Engineer: The target is pyridoxamine 5'-phosphate oxidase from Alphaproteobacteria.

Target sequence: MDETLRREIVDILNRAKDMTLATIREDGYPQATTVSYASSGLHLYFGCADQSQKARNIAHDDRVSVAIALPYETWEQIRGVSLAGRAQRLTAPAEIDQAVRLMLAKFPQLAQYATQGLEGVALYRIVPEVFSVLDYRKGFGHTEFAEARDGTEPDRVEEADLESFPASDPPSWTGTSLR

Starting minibinder: NDDDEEVEADMRFLMLFFGDDDDDIDAMESFLRKLLERVKKSGDFNPVAIRALEEALERLERRKKQ

Predicted starting complex, target first:
Amino acid sequence: MDETLRREIVDILNRAKDMTLATIREDGYPQATTVSYASSGLHLYFGCADQSQKARNIAHDDRVSVAIALPYETWEQIRGVSLAGRAQRLTAPAEIDQAVRLMLAKFPQLAQYATQGLEGVALYRIVPEVFSVLDYRKGFGHTEFAEARDGTEPDRVEEADLESFPASDPPSWTGTSLR
Amino acid sequence: NDDDEEVEADMRFLMLFFGDDDDDIDAMESFLRKLLERVKKSGDFNPVAIRALEEALERLERRKKQ
Repeated sequence: MDETLRREIVDILNRAKDMTLATIREDGYPQATTVSYASSGLHLYFGCADQSQKARNIAHDDRVSVAIALPYETWEQIRGVSLAGRAQRLTAPAEIDQAVRLMLAKFPQLAQYATQGLEGVALYRIVPEVFSVLDYRKGFGHTEFAEARDGTEPDRVEEADLESFPASDPPSWTGTSLR
Repeated sequence: NDDDEEVEADMRFLMLFFGDDDDDIDAMESFLRKLLERVKKSGDFNPVAIRALEEALERLERRKKQ
């Protein structure tokens, strides 16, 4: 992934507080919910009740999609990211501690609840595989695509290939329709 | 006032952060009740956290009556 594009994705992830998270029900029907998240690099972290529908969906099929849009006043300000990847339930104590620290840093109000323990909470890390970045500051409908490997650094899409389809809007969703 | 605003903000955060889905009302209620009991057992009064949890539970109870 290009370093400038990576910084743009990280900037969007740091500015937003909530994501639209899509998960797959056992019957194959999608479920979309709004979820608060924290991030570190390109990884996203969230929690939910361990008996929730989204927890059951992820246990059934770990493929997820995320959409994040920044607020805007004019169309020239539209910025957002969408991604497809896998949600991993965190069970190792060190990974749980990292997720909790990231969430507490972003949502300090969580401290008064998290100090009571995390019984009944499932914690997840989302490891992205593909990104789509909207940035209308670069032109109406401007979109850049990138792939991730191991969820740490997606492979960069060739600029010439993107220019074969410049300014074309991706399908209504880049993560779901590309799967 | 400030306390009421803080309670409302915490309640909305709890509902959003832990996931609020009509399909999950019973699971969410069970989770929030357990969390409320742990907060009460902490030995510190945290009236904002307790009120926020109670308000969240009341909203879930109203939704279940449908």

Analyst: All structures and effects here are computational predictions, not measurements.

Engineer: Is the binder predicted to bind worse after Leu16→Arg?

Analyst: No, better, so this candidate becomes the parent. Leucine, in the binder's first helix, only grazes the target around Asp18. Arginine forms a salt bridge with that aspartate, which probably outweighs a lost hydrogen bond between binder Asp10 and target Tyr113.

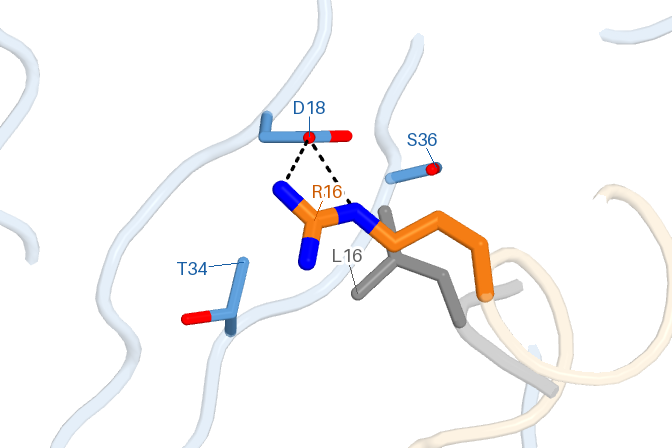
Leu16→Arg near target Asp18, Thr34 and Ser36, with the old side chain gray, the new orange and target residues blue. Each close-up shows one of several predicted models, with close polar atoms joined by dashes; only those that persist from model to model count as bonds in the text.

Engineer: Does Asp10→Asn + Asp23→Glu + Asp24→Gln retain, exceed or fall short of the parent's predicted binding?

Analyst: It exceeds it, and all three carry forward. Asn10 keeps the hydrogen bond to target Gln112 but drops Gln109. In the binder's loop, the longer Glu23 still pairs with target Arg25 and reaches Gln53. Gln24 gives up a salt bridge to target Lys54, but packs against Gln53 and Arg56. Extra reach may help, though no single change can be credited.

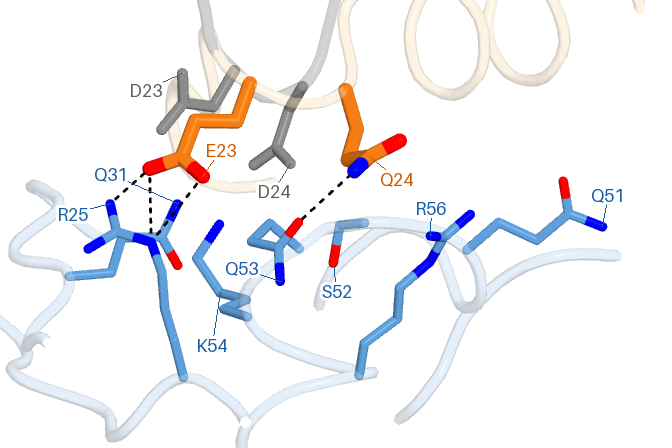
Asp24→Gln and Asp23→Glu beside target Arg25, Gln53, Lys54 and Arg56.

Engineer: Is the predicted effect of Met28→Glu on affinity positive, negative or null?

Analyst: Strongly negative. Methionine, in the second helix, rests against target Ala49, and with glutamate no reliable binding arrangement emerges. Losing that nonpolar contact may matter in this parent.

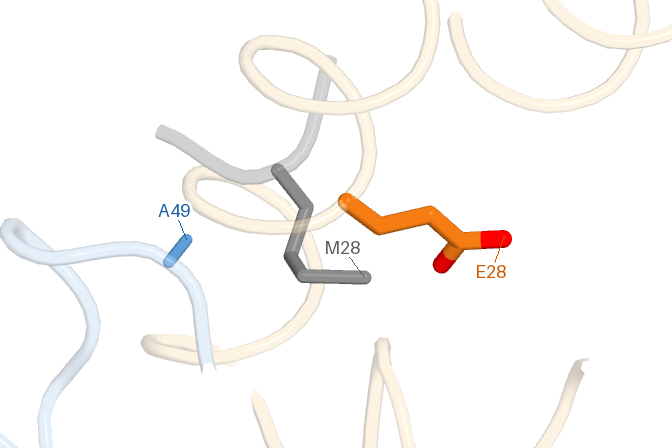
Met28→Glu near target Ala49, overlaid on the parent's pose.

Engineer: How does Asp20→Ile compare with the parent in predicted affinity?

Analyst: It outperforms it and is kept. The loop aspartate skims target Thr33 and Thr34, while isoleucine makes no lasting contact. The gain looks indirect: binder Phe13 and Phe18 now pack against target Tyr113, and Phe18 forms a backbone hydrogen bond with target Ala49.

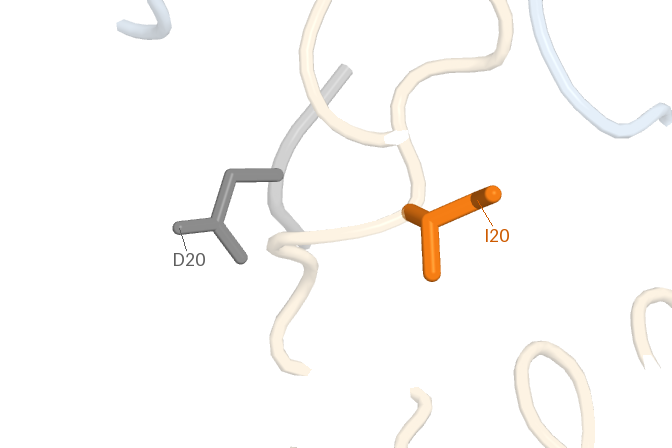
Asp20→Ile, with the old binder overlaid on the new pose and no target residue close enough to draw.

Engineer: Should I expect Arg12→Glu + Phe17→Met + Asp22→Glu + Glu23→Gly to leave binding intact?

Analyst: Expect it to be much worse, with no dependable pose. In the parent, Phe17 lies against target Ser36, Met103, Phe107 and Leu110, while Asp22 and Glu23 pair with target Lys54 and Arg25. Arg12 has no steady partner. Losing the ring or the Arg25 pairing could each be costly.

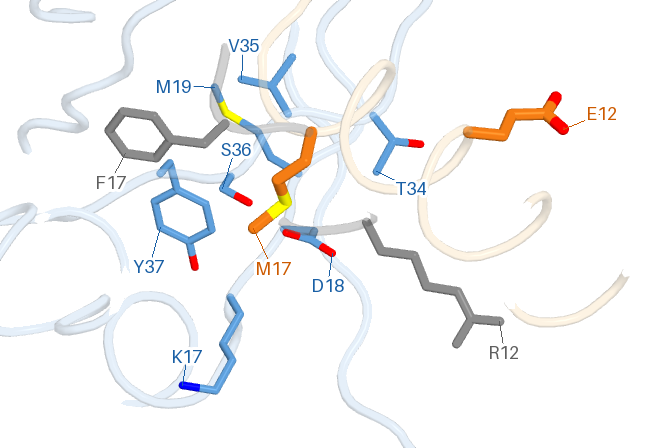
Phe17→Met and Arg12→Glu near target Asp18, Val35 and Ser36, overlaid on the parent's pose.

Engineer: Does Glu6→Leu + Met15→Glu + Phe17→Ile make a worse binder?

Analyst: Yes, far worse by prediction, and its placement is uncertain. Binder Glu6 and Met15 have no stable target contacts, so suspicion falls on Phe17, although these changes aren't separated.

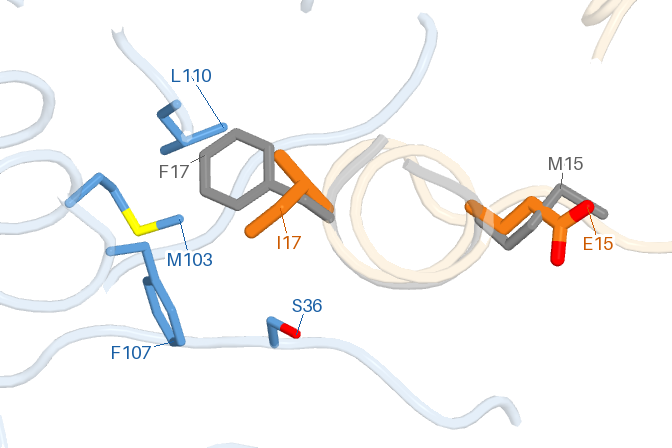
Phe17→Ile and Met15→Glu with target Ser36, Met103, Phe107 and Leu110.

Engineer: Now that the parent carries Ile20, does Met28→Glu retain, exceed or fall short of its binding?

Analyst: It is predicted to fall far short. Methionine here touches both target Ala49 and Ser52, and the glutamate candidate again finds no convincing pose.

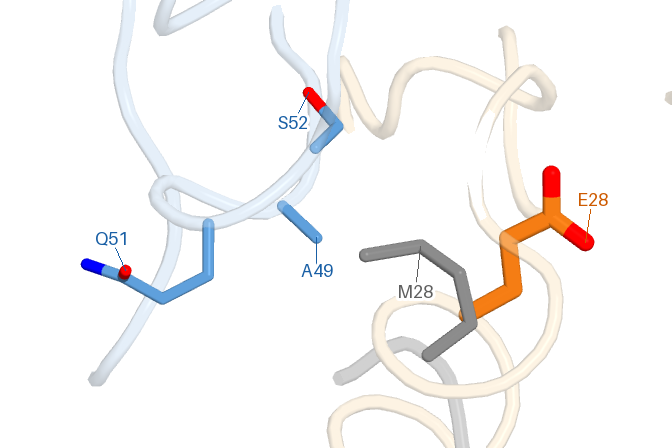
Met28→Glu near target Ala49, Gln51 and Ser52, overlaid on the parent's pose.

Engineer: What is the computed effect of Phe18→Leu + Gly19→Arg + Met28→Ala on affinity?

Analyst: Sharply negative, with no trustworthy complex. Leucine offers less surface than Phe18 to target Tyr113 and Val121, and alanine shortens the reach of Met28. Binder Gly19 sits near target Cys48, Ser52 and Lys54, where arginine might crowd the loop or repel the lysine.

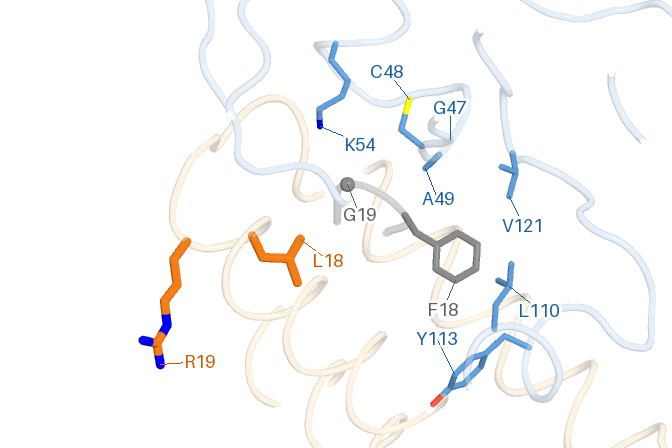
Phe18→Leu and Gly19→Arg near target Cys48, Lys54, Tyr113 and Val121, overlaid on the parent's pose.

Engineer: How does Arg16→Lys + Gln24→Trp + Val39→Leu compare with the parent?

Analyst: Its predicted affinity is far lower, and it doesn't dock convincingly. Lysine keeps the charge facing target Asp18 but lacks arginine's broad hydrogen-bonding group. Tryptophan puts bulk where Gln24 bonds to target Gln53, and leucine enlarges a side chain already against target Tyr113. Any could contribute.

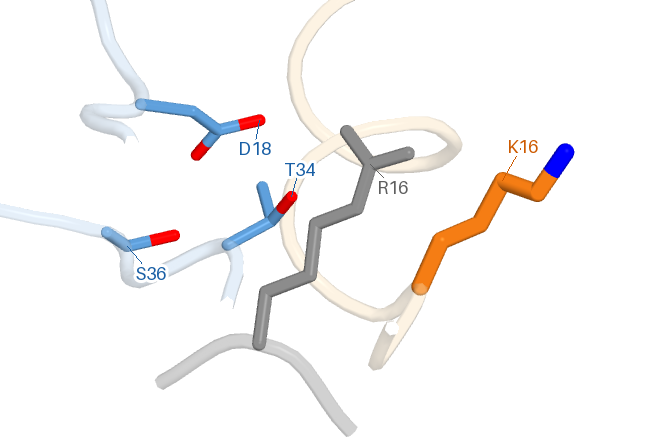
Arg16→Lys near target Asp18, Thr34 and Ser36, overlaid on the parent's pose.

Engineer: Should I expect Leu14→Lys + Phe17→Ile + Glu23→Gln to change binding?

Analyst: Yes, expect it to worsen greatly, with no clear pose. Lysine puts a charge where Leu14 meets target Tyr113, glutamine cannot form the salt bridge to target Arg25, and the Phe17 ring is gone too.

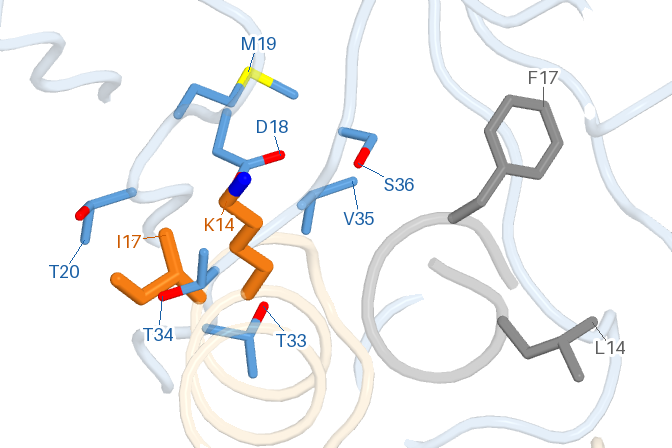
Phe17→Ile and Leu14→Lys near target Thr34, Val35 and Ser36, overlaid on the parent's pose.

Engineer: Is the binder worse with Phe17→Ile alone?

Analyst: Yes, predicted binding is far worse, so this change suffices to unsettle the complex. Isoleucine is hydrophobic too, but shorter and branched near the backbone. It probably cannot span target Met103, Phe107 and Leu110 as the flat ring does.

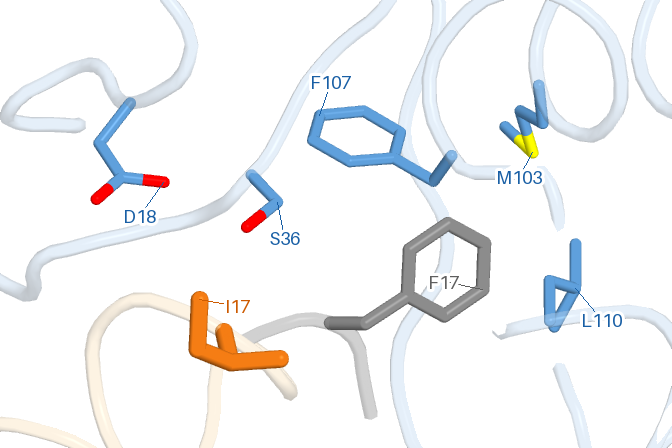
Phe17→Ile near target Ser36, Met103, Phe107 and Leu110, overlaid on the parent's pose.

Engineer: Does Met11→Val + Glu29→Ile + Leu35→Met + Val48→Ile retain, exceed or fall short of the parent's binding?

Analyst: It exceeds it in the prediction and becomes the parent. Only position 35 steadily touches the target, meeting Tyr113 with either side chain. Binder Asn10 gains packing against Tyr113, and Phe18 against target Leu110 and Leu118, while binder Arg38 and Val39 lose packing against Gln116 and Tyr113 respectively. The helices may settle differently, but no one change stands out.

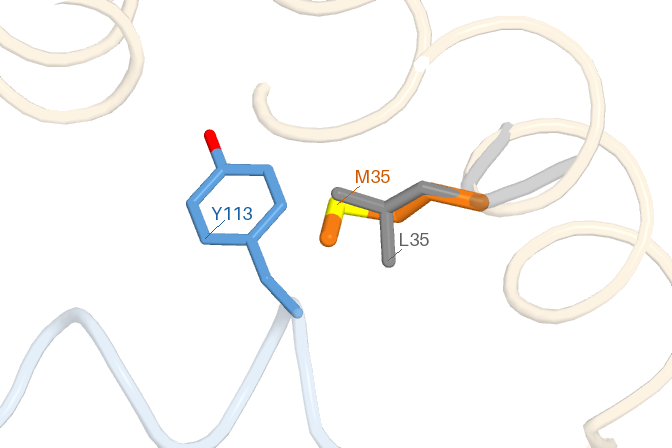
Leu35→Met beside target Tyr113.

Engineer: Is the effect of Asp22→Leu + Glu23→Leu + Met28→Leu positive, negative or null?

Analyst: Heavily negative for predicted affinity, leaving the pose unresolved. Leucines cannot replace the salt bridges from binder Asp22 and Glu23 to target Lys54 and Arg25, and likely suit that polar patch poorly. The share of Met28→Leu is unknown.

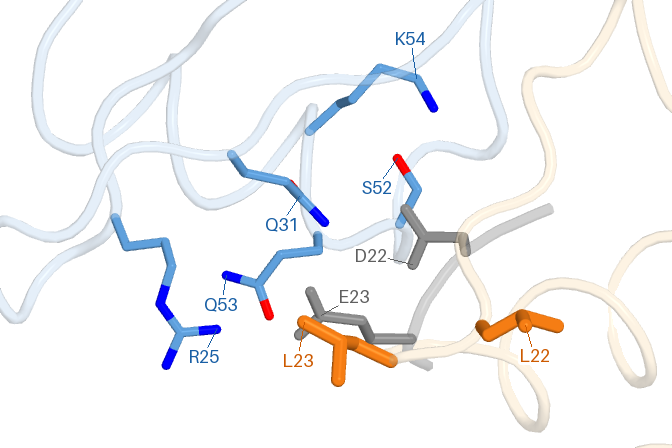
Asp22→Leu and Glu23→Leu near target Arg25, Gln53 and Lys54.

Engineer: How does Phe13→Gln + Phe18→Trp + Ala49→Arg compare with the parent?

Analyst: It falls well short in modelled affinity, without a credible pose. Glutamine removes a ring lying against target Phe107, Leu110 and Tyr113. Tryptophan may be too large for Phe18's place by target Leu118 and Val121, as may arginine where the binder's third-helix Ala49 meets target Gln112 and Tyr113.

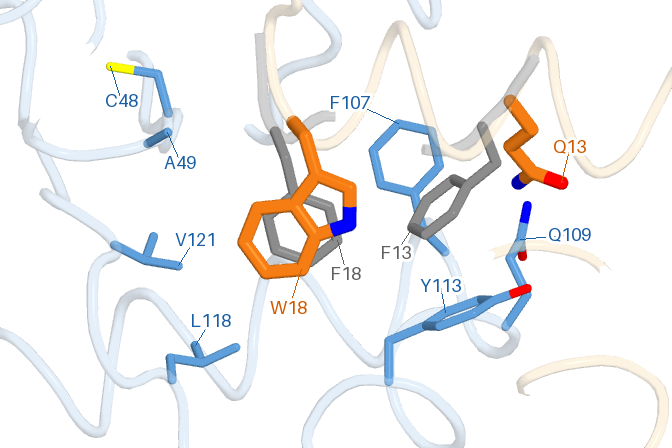
Phe18→Trp and Phe13→Gln near target Phe107, Tyr113, Leu118 and Val121, overlaid on the parent's pose.

Engineer: Should I expect Phe17→Gly + Glu23→Asn + Ala27→Gly + Phe31→Gly to leave binding intact?

Analyst: No, expect a large loss and no settled complex. The Phe17 ring goes, as does Phe31's packing against target Ala49, Gly120 and Val121, and the charge facing target Arg25. Ala27 only brushes target Gln51, but glycines may also loosen the helices.

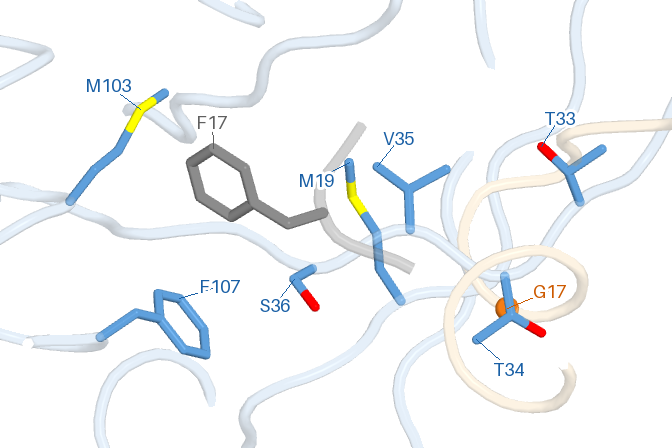
Phe17→Gly near target Ser36, Met103 and Phe107, overlaid on the parent's pose.

Engineer: Does Arg12→Glu + Met28→Glu + Asn46→Asp make a worse binder?

Analyst: No, it is predicted to bind better, and all three stay. Position 12 still has no steady contact, Glu28 only grazes target Ala49 and Ser52, and Asp46 loses the hydrogen bond to target Gln112. Binder Phe18 loses its hold on target Ala49, Leu110 and Tyr113, but binder Asp21 gains a salt bridge to target Lys54, a hydrogen bond to Gln31 and packing against Thr33. Glu28's effect evidently depends on the surrounding sequence, and the contacts don't show why.

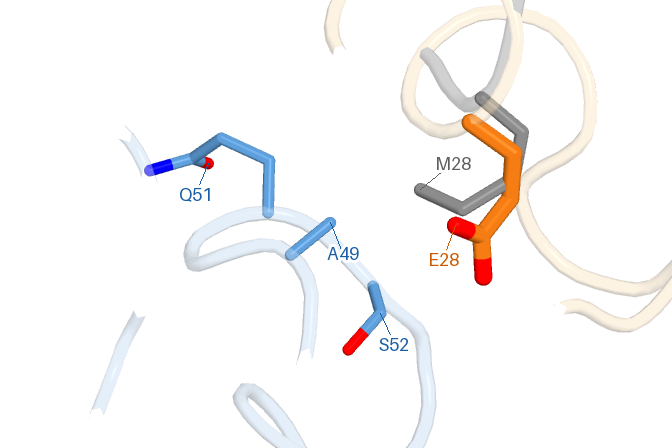
Met28→Glu beside target Ala49, Gln51 and Ser52.

Engineer: Which design is best overall?

Analyst: That last candidate, with a confidently modelled interface and predicted binding far better than the starting design's.

Final sequence: NDDDEEVEANVEFLMRFFGIDDEQIDAEISFLRKMLERVKKSGDFDPIAIRALEEALERLERRKKQ

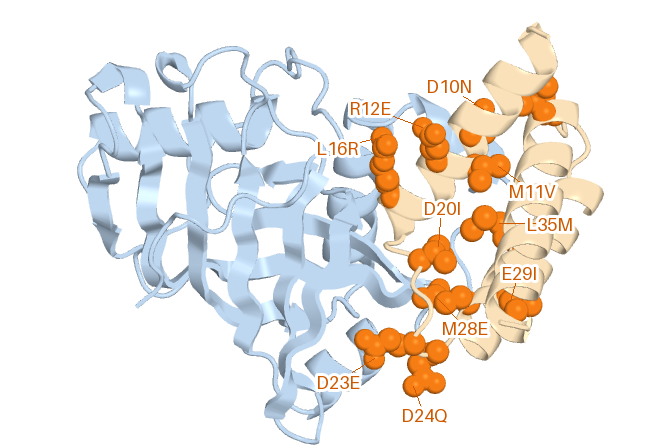
The whole final complex, with the target pale blue, the binder pale orange and side chains that differ from the start as orange spheres.

Engineer: What does this target want from a binder?

Analyst: The predictions favor a hydrophobic face beside a polar loop. Binder Phe17 has the clearest support, covering target Met103, Phe107 and Leu110 alongside Phe13. Binder Phe18 and Phe31 meet target Val121, while the nonpolar Leu14, Met35, Ala49 and Leu53 gather around target Tyr113.

In the loop, they favor acids at binder positions 21 and 23, facing target Lys54 and Arg25, and glutamine at 24 for target Gln53. Arginine beats leucine at 16, although the final model shows its backbone bond to target Ser36 rather than the Asp18 salt bridge.

They argue against giving up the Phe17 ring and, less directly because those changes come in groups, against replacing the other phenylalanines, removing the charge at 23 or adding bulk at 19, 24 and 49. Glutamate at 28 is unfavorable alone in earlier parents, and favored only as part of the final combination.